The target was acyl carrier protein from Pseudomonadota.

Target sequence: METLNSVKAILGTTLHLGDRIESLTPDSQLLGAIPELDSMAVVSLITSLEEHYGFAIDDDEISADTFATLGSLVDFVDRKLAS

Starting minibinder sequence: SNNAEAEDKAQLEAYEKIIKVFKDHLIRVLKELAEKGEADKIKKEKNKIMKILEVMLLGEAKSEKVKEKAKEAVAKLDKEMSKIADELVVVAEN

Backbone model:
Amino acid sequence: METLNSVKAILGTTLHLGDRIESLTPDSQLLGAIPELDSMAVVSLITSLEEHYGFAIDDDEISADTFATLGSLVDFVDRKLAS
Amino acid sequence: SNNAEAEDKAQLEAYEKIIKVFKDHLIRVLKELAEKGEADKIKKEKNKIMKILEVMLLGEAKSEKVKEKAKEAVAKLDKEMSKIADELVVVAEN
Repeated sequence: METLNSVKAILGTTLHLGDRIESLTPDSQLLGAIPELDSMAVVSLITSLEEHYGFAIDDDEISADTFATLGSLVDFVDRKLAS
Repeated sequence: SNNAEAEDKAQLEAYEKIIKVFKDHLIRVLKELAEKGEADKIKKEKNKIMKILEVMLLGEAKSEKVKEKAKEAVAKLDKEMSKIADELVVVAEN
């Protein structure tokens, strides 16, 4: 709940989605489904996550699976916070 | 077929533009880190941004030919950026 809501807020702010963010659920696809989530937007999103949560994301932690759905992104953030 | 080849060519031309945008962005980011004296972050940031580019271009590739050429283009850029990163590490440490 807390991580889901904060990740949704960061995603909506980074991509300028406005009210469209409210319809996203953990099953919602991100890469390939949201046109605003292009290559540069992924760079901005990762930077925003690092700044907000205070962790560093290394290159070996980045994969298509990480950004496949909102749920996979939330799970990734939870794992980073638990480590 | 001619249609498949035309689609591959169009995607590869789009990829060339994306790669140019990424290269310019990456150089800017690495120079900023060097100006701040953050030598230990330069190679990590280069690797992170290069990985994002790789994941995005290979994930969007519609054919094996586009995927293979994208791999080659990303590898070439990574080699160029590694040399720049090495130089900027020296700048950051001095």

The structures and binding changes described here were computed by a model assessing predicted interfaces, not measured.

The first candidate carried I18E in the binder's first helix, where Ile18 only grazed target Ser39. The predicted interaction gained a great deal of strength over the starting design, and this variant became the running best. Glu18 hydrogen-bonded to both the side chain and the backbone of Ser39. Those bonds probably outweighed the cost of bringing a negative charge near target Asp38.

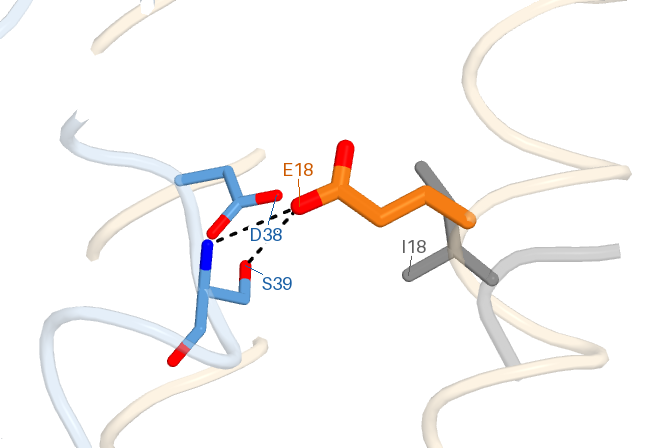
I18E beside target Asp38 and Ser39, with the old side chain in gray, the new one in orange and target residues in blue. These views use one predicted model apiece and draw its polar contacts as dashes; some don't hold up in repeat predictions, and the text doesn't count them.

E60R reversed a charge in the second helix, where binder Glu60 rested against target Leu31. Following this replacement, the complex showed improved binding in the model, and it was carried forward. Arg60 touched both Leu31 and Gly32 in a target loop. Its longer reach may have helped, as may a positive charge near the target's acidic Asp38.

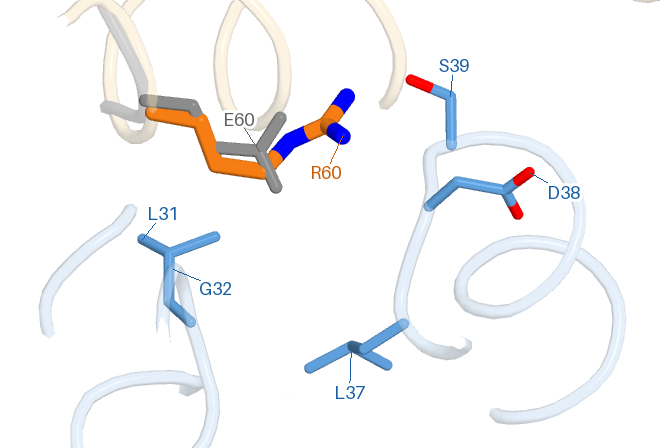
E60R with target Leu31, Gly32 and Asp38.

E18L+H25W changed two residues of the first helix: Glu18, which bonded to target Ser39, and His25, which lay against target Met40. When the pair was introduced into the running best, predicted binding declined sharply. Trp25 reached target Met40 and Val43, but Leu18 made no lasting contact. Losing the hydrogen bonds to Ser39 was a plausible cause, although the two replacements were not separated.

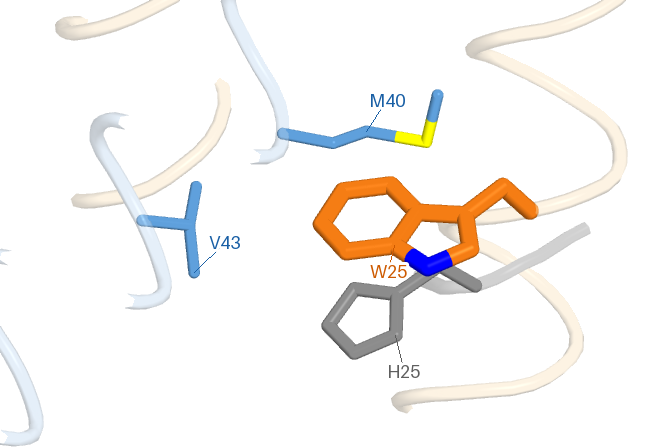
H25W with target Met40 and Val43.

The next candidate was F22H+I84L. Binder Phe22, in the first helix, touched target Ser39, Met40 and Val43, while Ile84, in the third, had no consistent contact with the target. The variant was a keeper, predicted to bind better, and became the running best. His22 gave up Val43 but kept the other two contacts and hydrogen-bonded to Ser39, while Leu84 remained out of contact. A smaller residue at position 22 may have fitted better, but neither replacement could be credited alone.

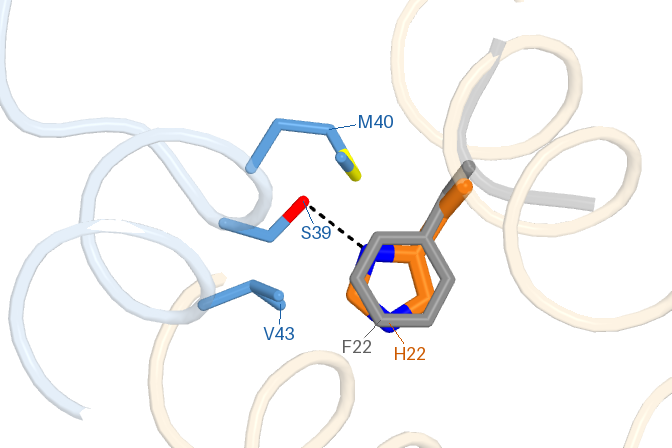
F22H with target Ser39, Met40 and Val43.

M56A shortened a second-helix methionine that lay among target Leu31, Leu37, Asp38, Ser39 and Val42. With this replacement, binding was expected to be comparable, so the running best stayed. Ala56 retained only the contact with Ser39. Despite its many neighbors, the methionine apparently added little net strength, a reminder that a contact need not be a contribution.

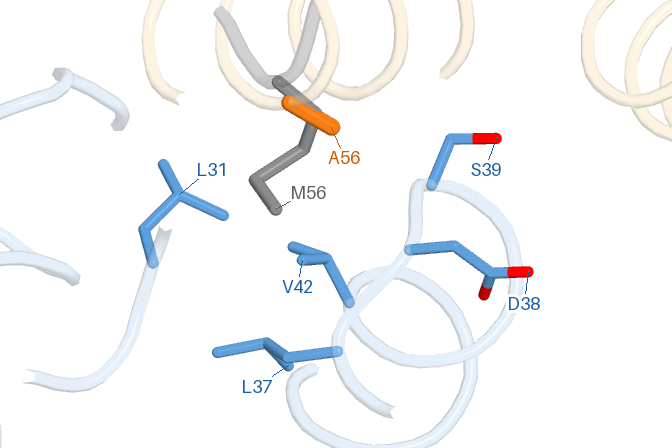
M56A with target Leu31, Leu37, Asp38, Ser39 and Val42.

Next came H22L, at the binder histidine that bonded to target Ser39 and touched Met40. It tended to leave modelled binding alone and was not adopted. Leu22 touched both residues without forming a hydrogen bond. That bond therefore seemed dispensable, and any advantage over phenylalanine here more likely came from size or shape.

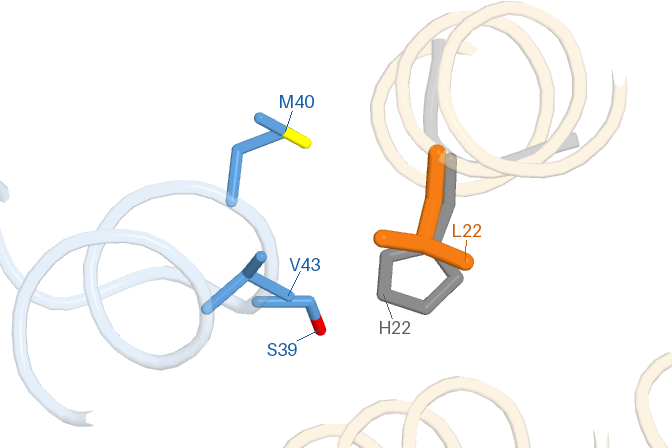
H22L with target Ser39, Met40 and Val43.

K51M+M56R altered two second-helix residues: Lys51, which leaned on target Asp59 and Ile62, and Met56, in the patch around target Leu37 and Val42. The predicted interaction lost much of its strength against the running best. The model could not place this binder reliably, so there were no new contacts to interpret. A charge in that largely nonpolar patch may have been disruptive, though the loss of the lysine could also have mattered.

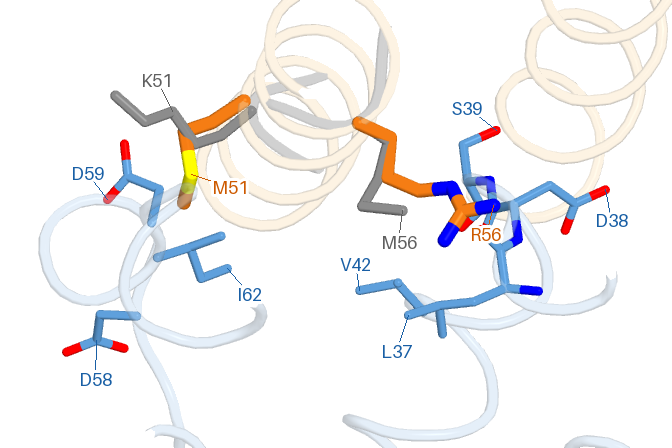
K51M+M56R laid onto the earlier design's pose, with target Leu37, Asp38, Val42, Asp59 and Ile62.

K44H+G59L also lay in the second helix, where Lys44 formed a salt bridge with target Asp58 and Gly59 just brushed target Leu31. Following these replacements, the complex showed severely impaired binding in the prediction. His44 hydrogen-bonded to Asp58, and Leu59 met target Leu31 and Ala64, but binder Lys48 lost its bond to the backbone of target Ile57. The missing charge pair, crowding at position 59, or both could have been responsible.

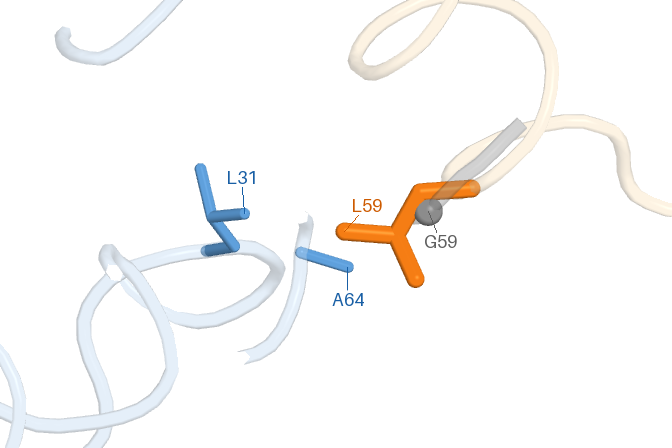
G59L with target Leu31 and Ala64.

N47T replaced a second-helix asparagine that sat against target Asp59. When it was introduced into the running best, computed binding held steady, and the asparagine was retained. Thr47 touched the same aspartate, suggesting that either small polar side chain could serve.

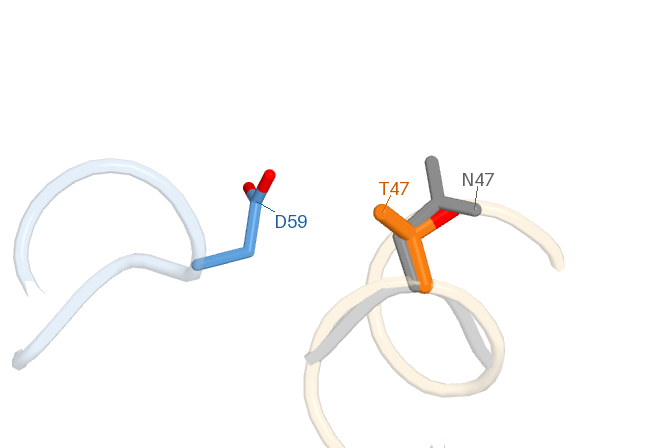
N47T with target Asp59.

G59M changed only the binder glycine that skimmed target Leu31. This variant was dropped, as it was predicted to bind worse. Met59 reached target Leu31 and Ala64, but binder Arg60 lost target Leu31 and Gly32, and binder Met56 lost target Leu37. As in the candidate with leucine here, added bulk seemed to gain contacts at the expense of existing ones.

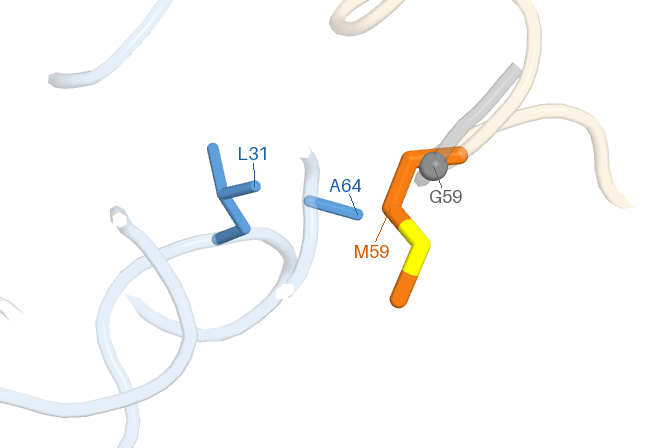
G59M with target Leu31 and Ala64.

V55H replaced a second-helix valine nestled against target Ile62, Ser63 and Ala64. With this replacement, binding was expected to be poorer. His55 kept those partners and hydrogen-bonded to the backbone of Ile62. However, binder Lys51 lost Ile62, and binder Met56 traded target Leu37 and Asp38 for Phe67. The larger ring probably disturbed the surrounding fit more than the new bond could repay.

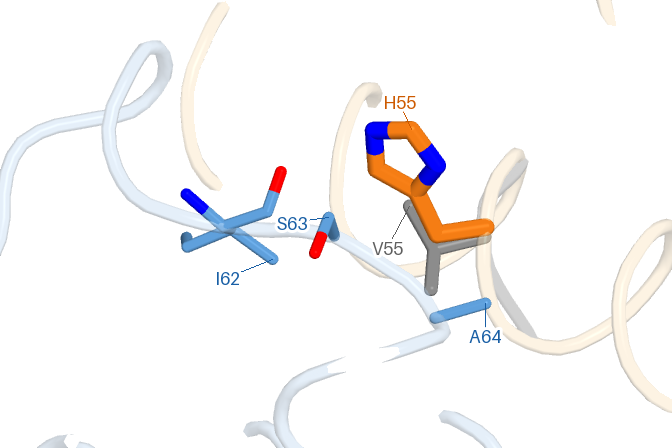
V55H with target Ile62, Ser63 and Ala64.

V55A+R60K changed that same valine together with binder Arg60, which by then touched target Leu31, Gly32 and Asp38. The pair tended to worsen predicted binding. Ala55 reached only target Ser63, and Lys60 only Leu31. Although the positive charge survived, both smaller side chains covered less of the target, and either could have caused the decline.

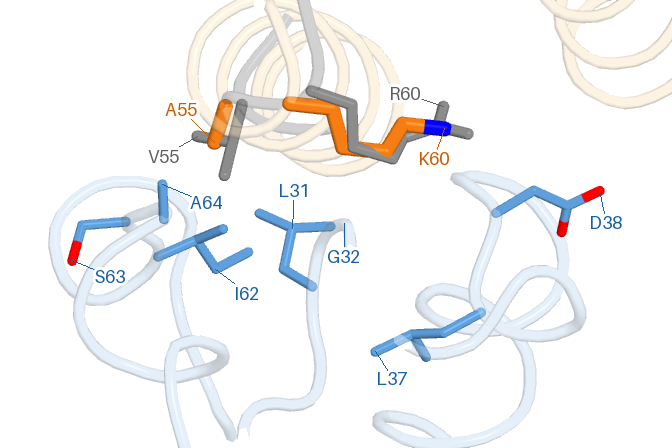
V55A+R60K with target Leu31, Gly32, Asp38, Ile62, Ser63 and Ala64.

R60E put the starting glutamate back in place of the arginine lying along target Leu31, Gly32 and Asp38. The modelled interaction lost strength against the running best. Glu60 touched only Leu31. This agreed with the earlier swap in the opposite direction, again suggesting that arginine's reach and charge suited this loop.

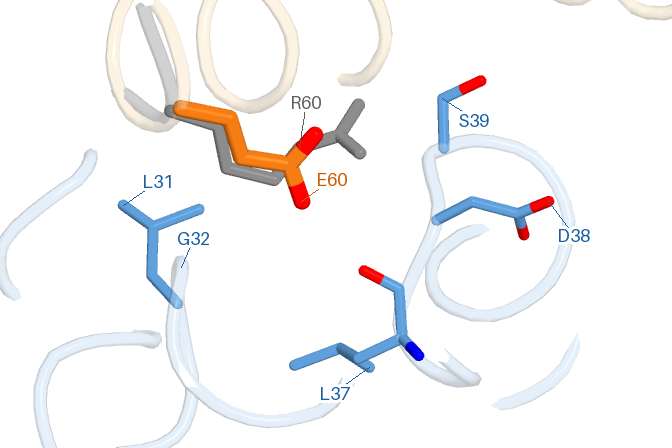
R60E with target Leu31, Gly32 and Asp38.

M56R was then tried alone, at the binder methionine surrounded by target Leu31, Leu37, Asp38, Ser39 and Val42. Following the replacement, computed binding was greatly impaired. Arg56 hydrogen-bonded to the backbone of Leu37 but lost Leu31 and Val42. Since alanine had been tolerated, the penalty probably came from accommodating a bulky charged group rather than from removing methionine.

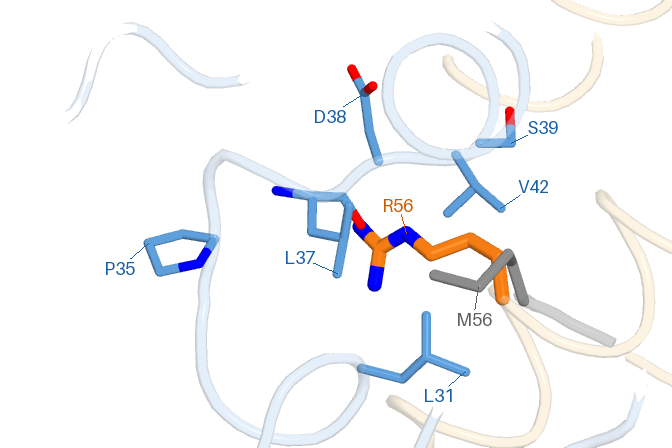
M56R with target Leu31, Pro35, Leu37, Asp38, Ser39 and Val42.

E18D shortened by one carbon the binder glutamate that touched target Asp38 and bonded to Ser39. When it was introduced into the running best, predicted binding declined. Asp18 scarcely reached Ser39, and the hydrogen bonds disappeared. With the charge unchanged, the result pointed to side-chain length as the important difference.

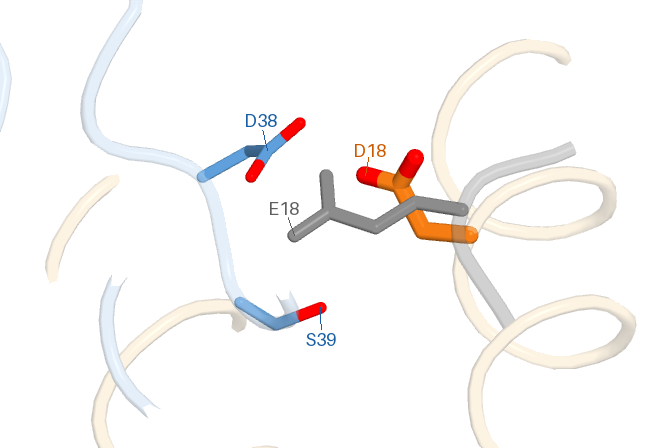
E18D with target Asp38 and Ser39.

M56H put a ring in place of the binder methionine that spanned the target patch containing Leu31, Leu37 and Val42. The variant was dropped, with far worse predicted binding. His56 bonded to the backbones of target Leu37 and Ser39 but lost Val42, while binder Glu18 lost its bond to the Ser39 side chain. As with arginine, a large polar group seemed to fit poorly here even when it found hydrogen-bond partners.

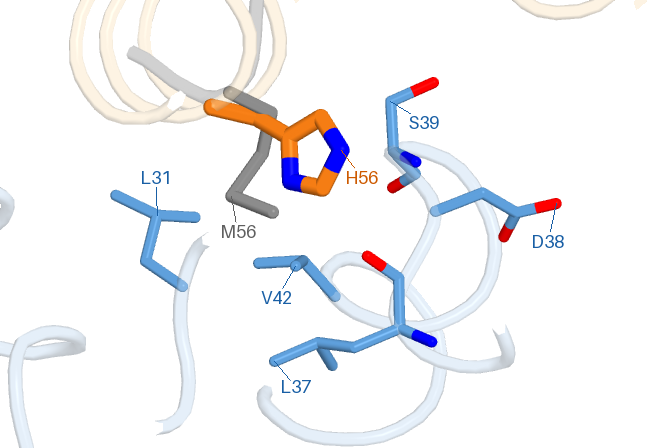
M56H with target Leu31, Leu37, Asp38, Ser39 and Val42.

The best design overall carried I18E+F22H+E60R+I84L. It was predicted to bind far better than the starting design, and its interface was modelled with confidence.

Final sequence: SNNAEAEDKAQLEAYEKEIKVHKDHLIRVLKELAEKGEADKIKKEKNKIMKILEVMLLGRAKSEKVKEKAKEAVAKLDKEMSKLADELVVVAEN

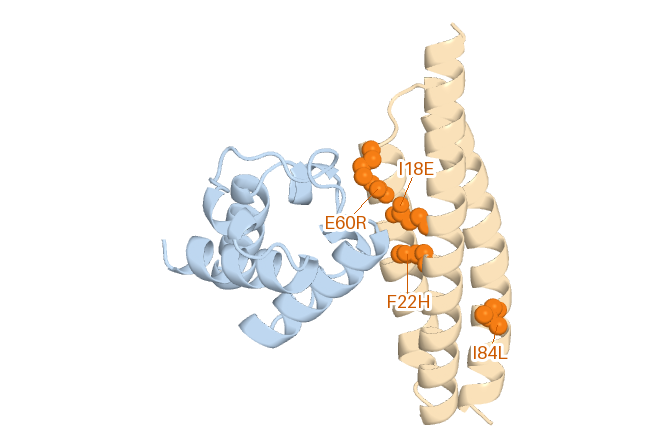
The final complex, with the target in pale blue, the binder in pale orange and the side chains that differ from the start as orange spheres.

The predictions favored a binder that engaged target Ser39 with glutamate at position 18, long enough to bond to both side chain and backbone, and placed arginine at position 60 along target Leu31, Gly32 and Asp38. Histidine and leucine served equally at binder position 22, as did asparagine and threonine at 47. In the nonpolar center, valine was preferred at binder position 55, against target Ile62, Ser63 and Ala64, while position 56 accepted methionine or alanine. Binder Ile52 covered target Val42, Val43, Ile46 and Ile62, and binder Lys44 and Lys48 paired with target Asp58 and Glu50, respectively, although none of these three was tested alone.

The predictions disfavored a shorter acid at binder position 18, a negative charge at 60, histidine at 55, bulk in place of Gly59 and, especially, large polar or charged side chains at 56. New contacts and hydrogen bonds tended not to pay when they displaced the packing around them.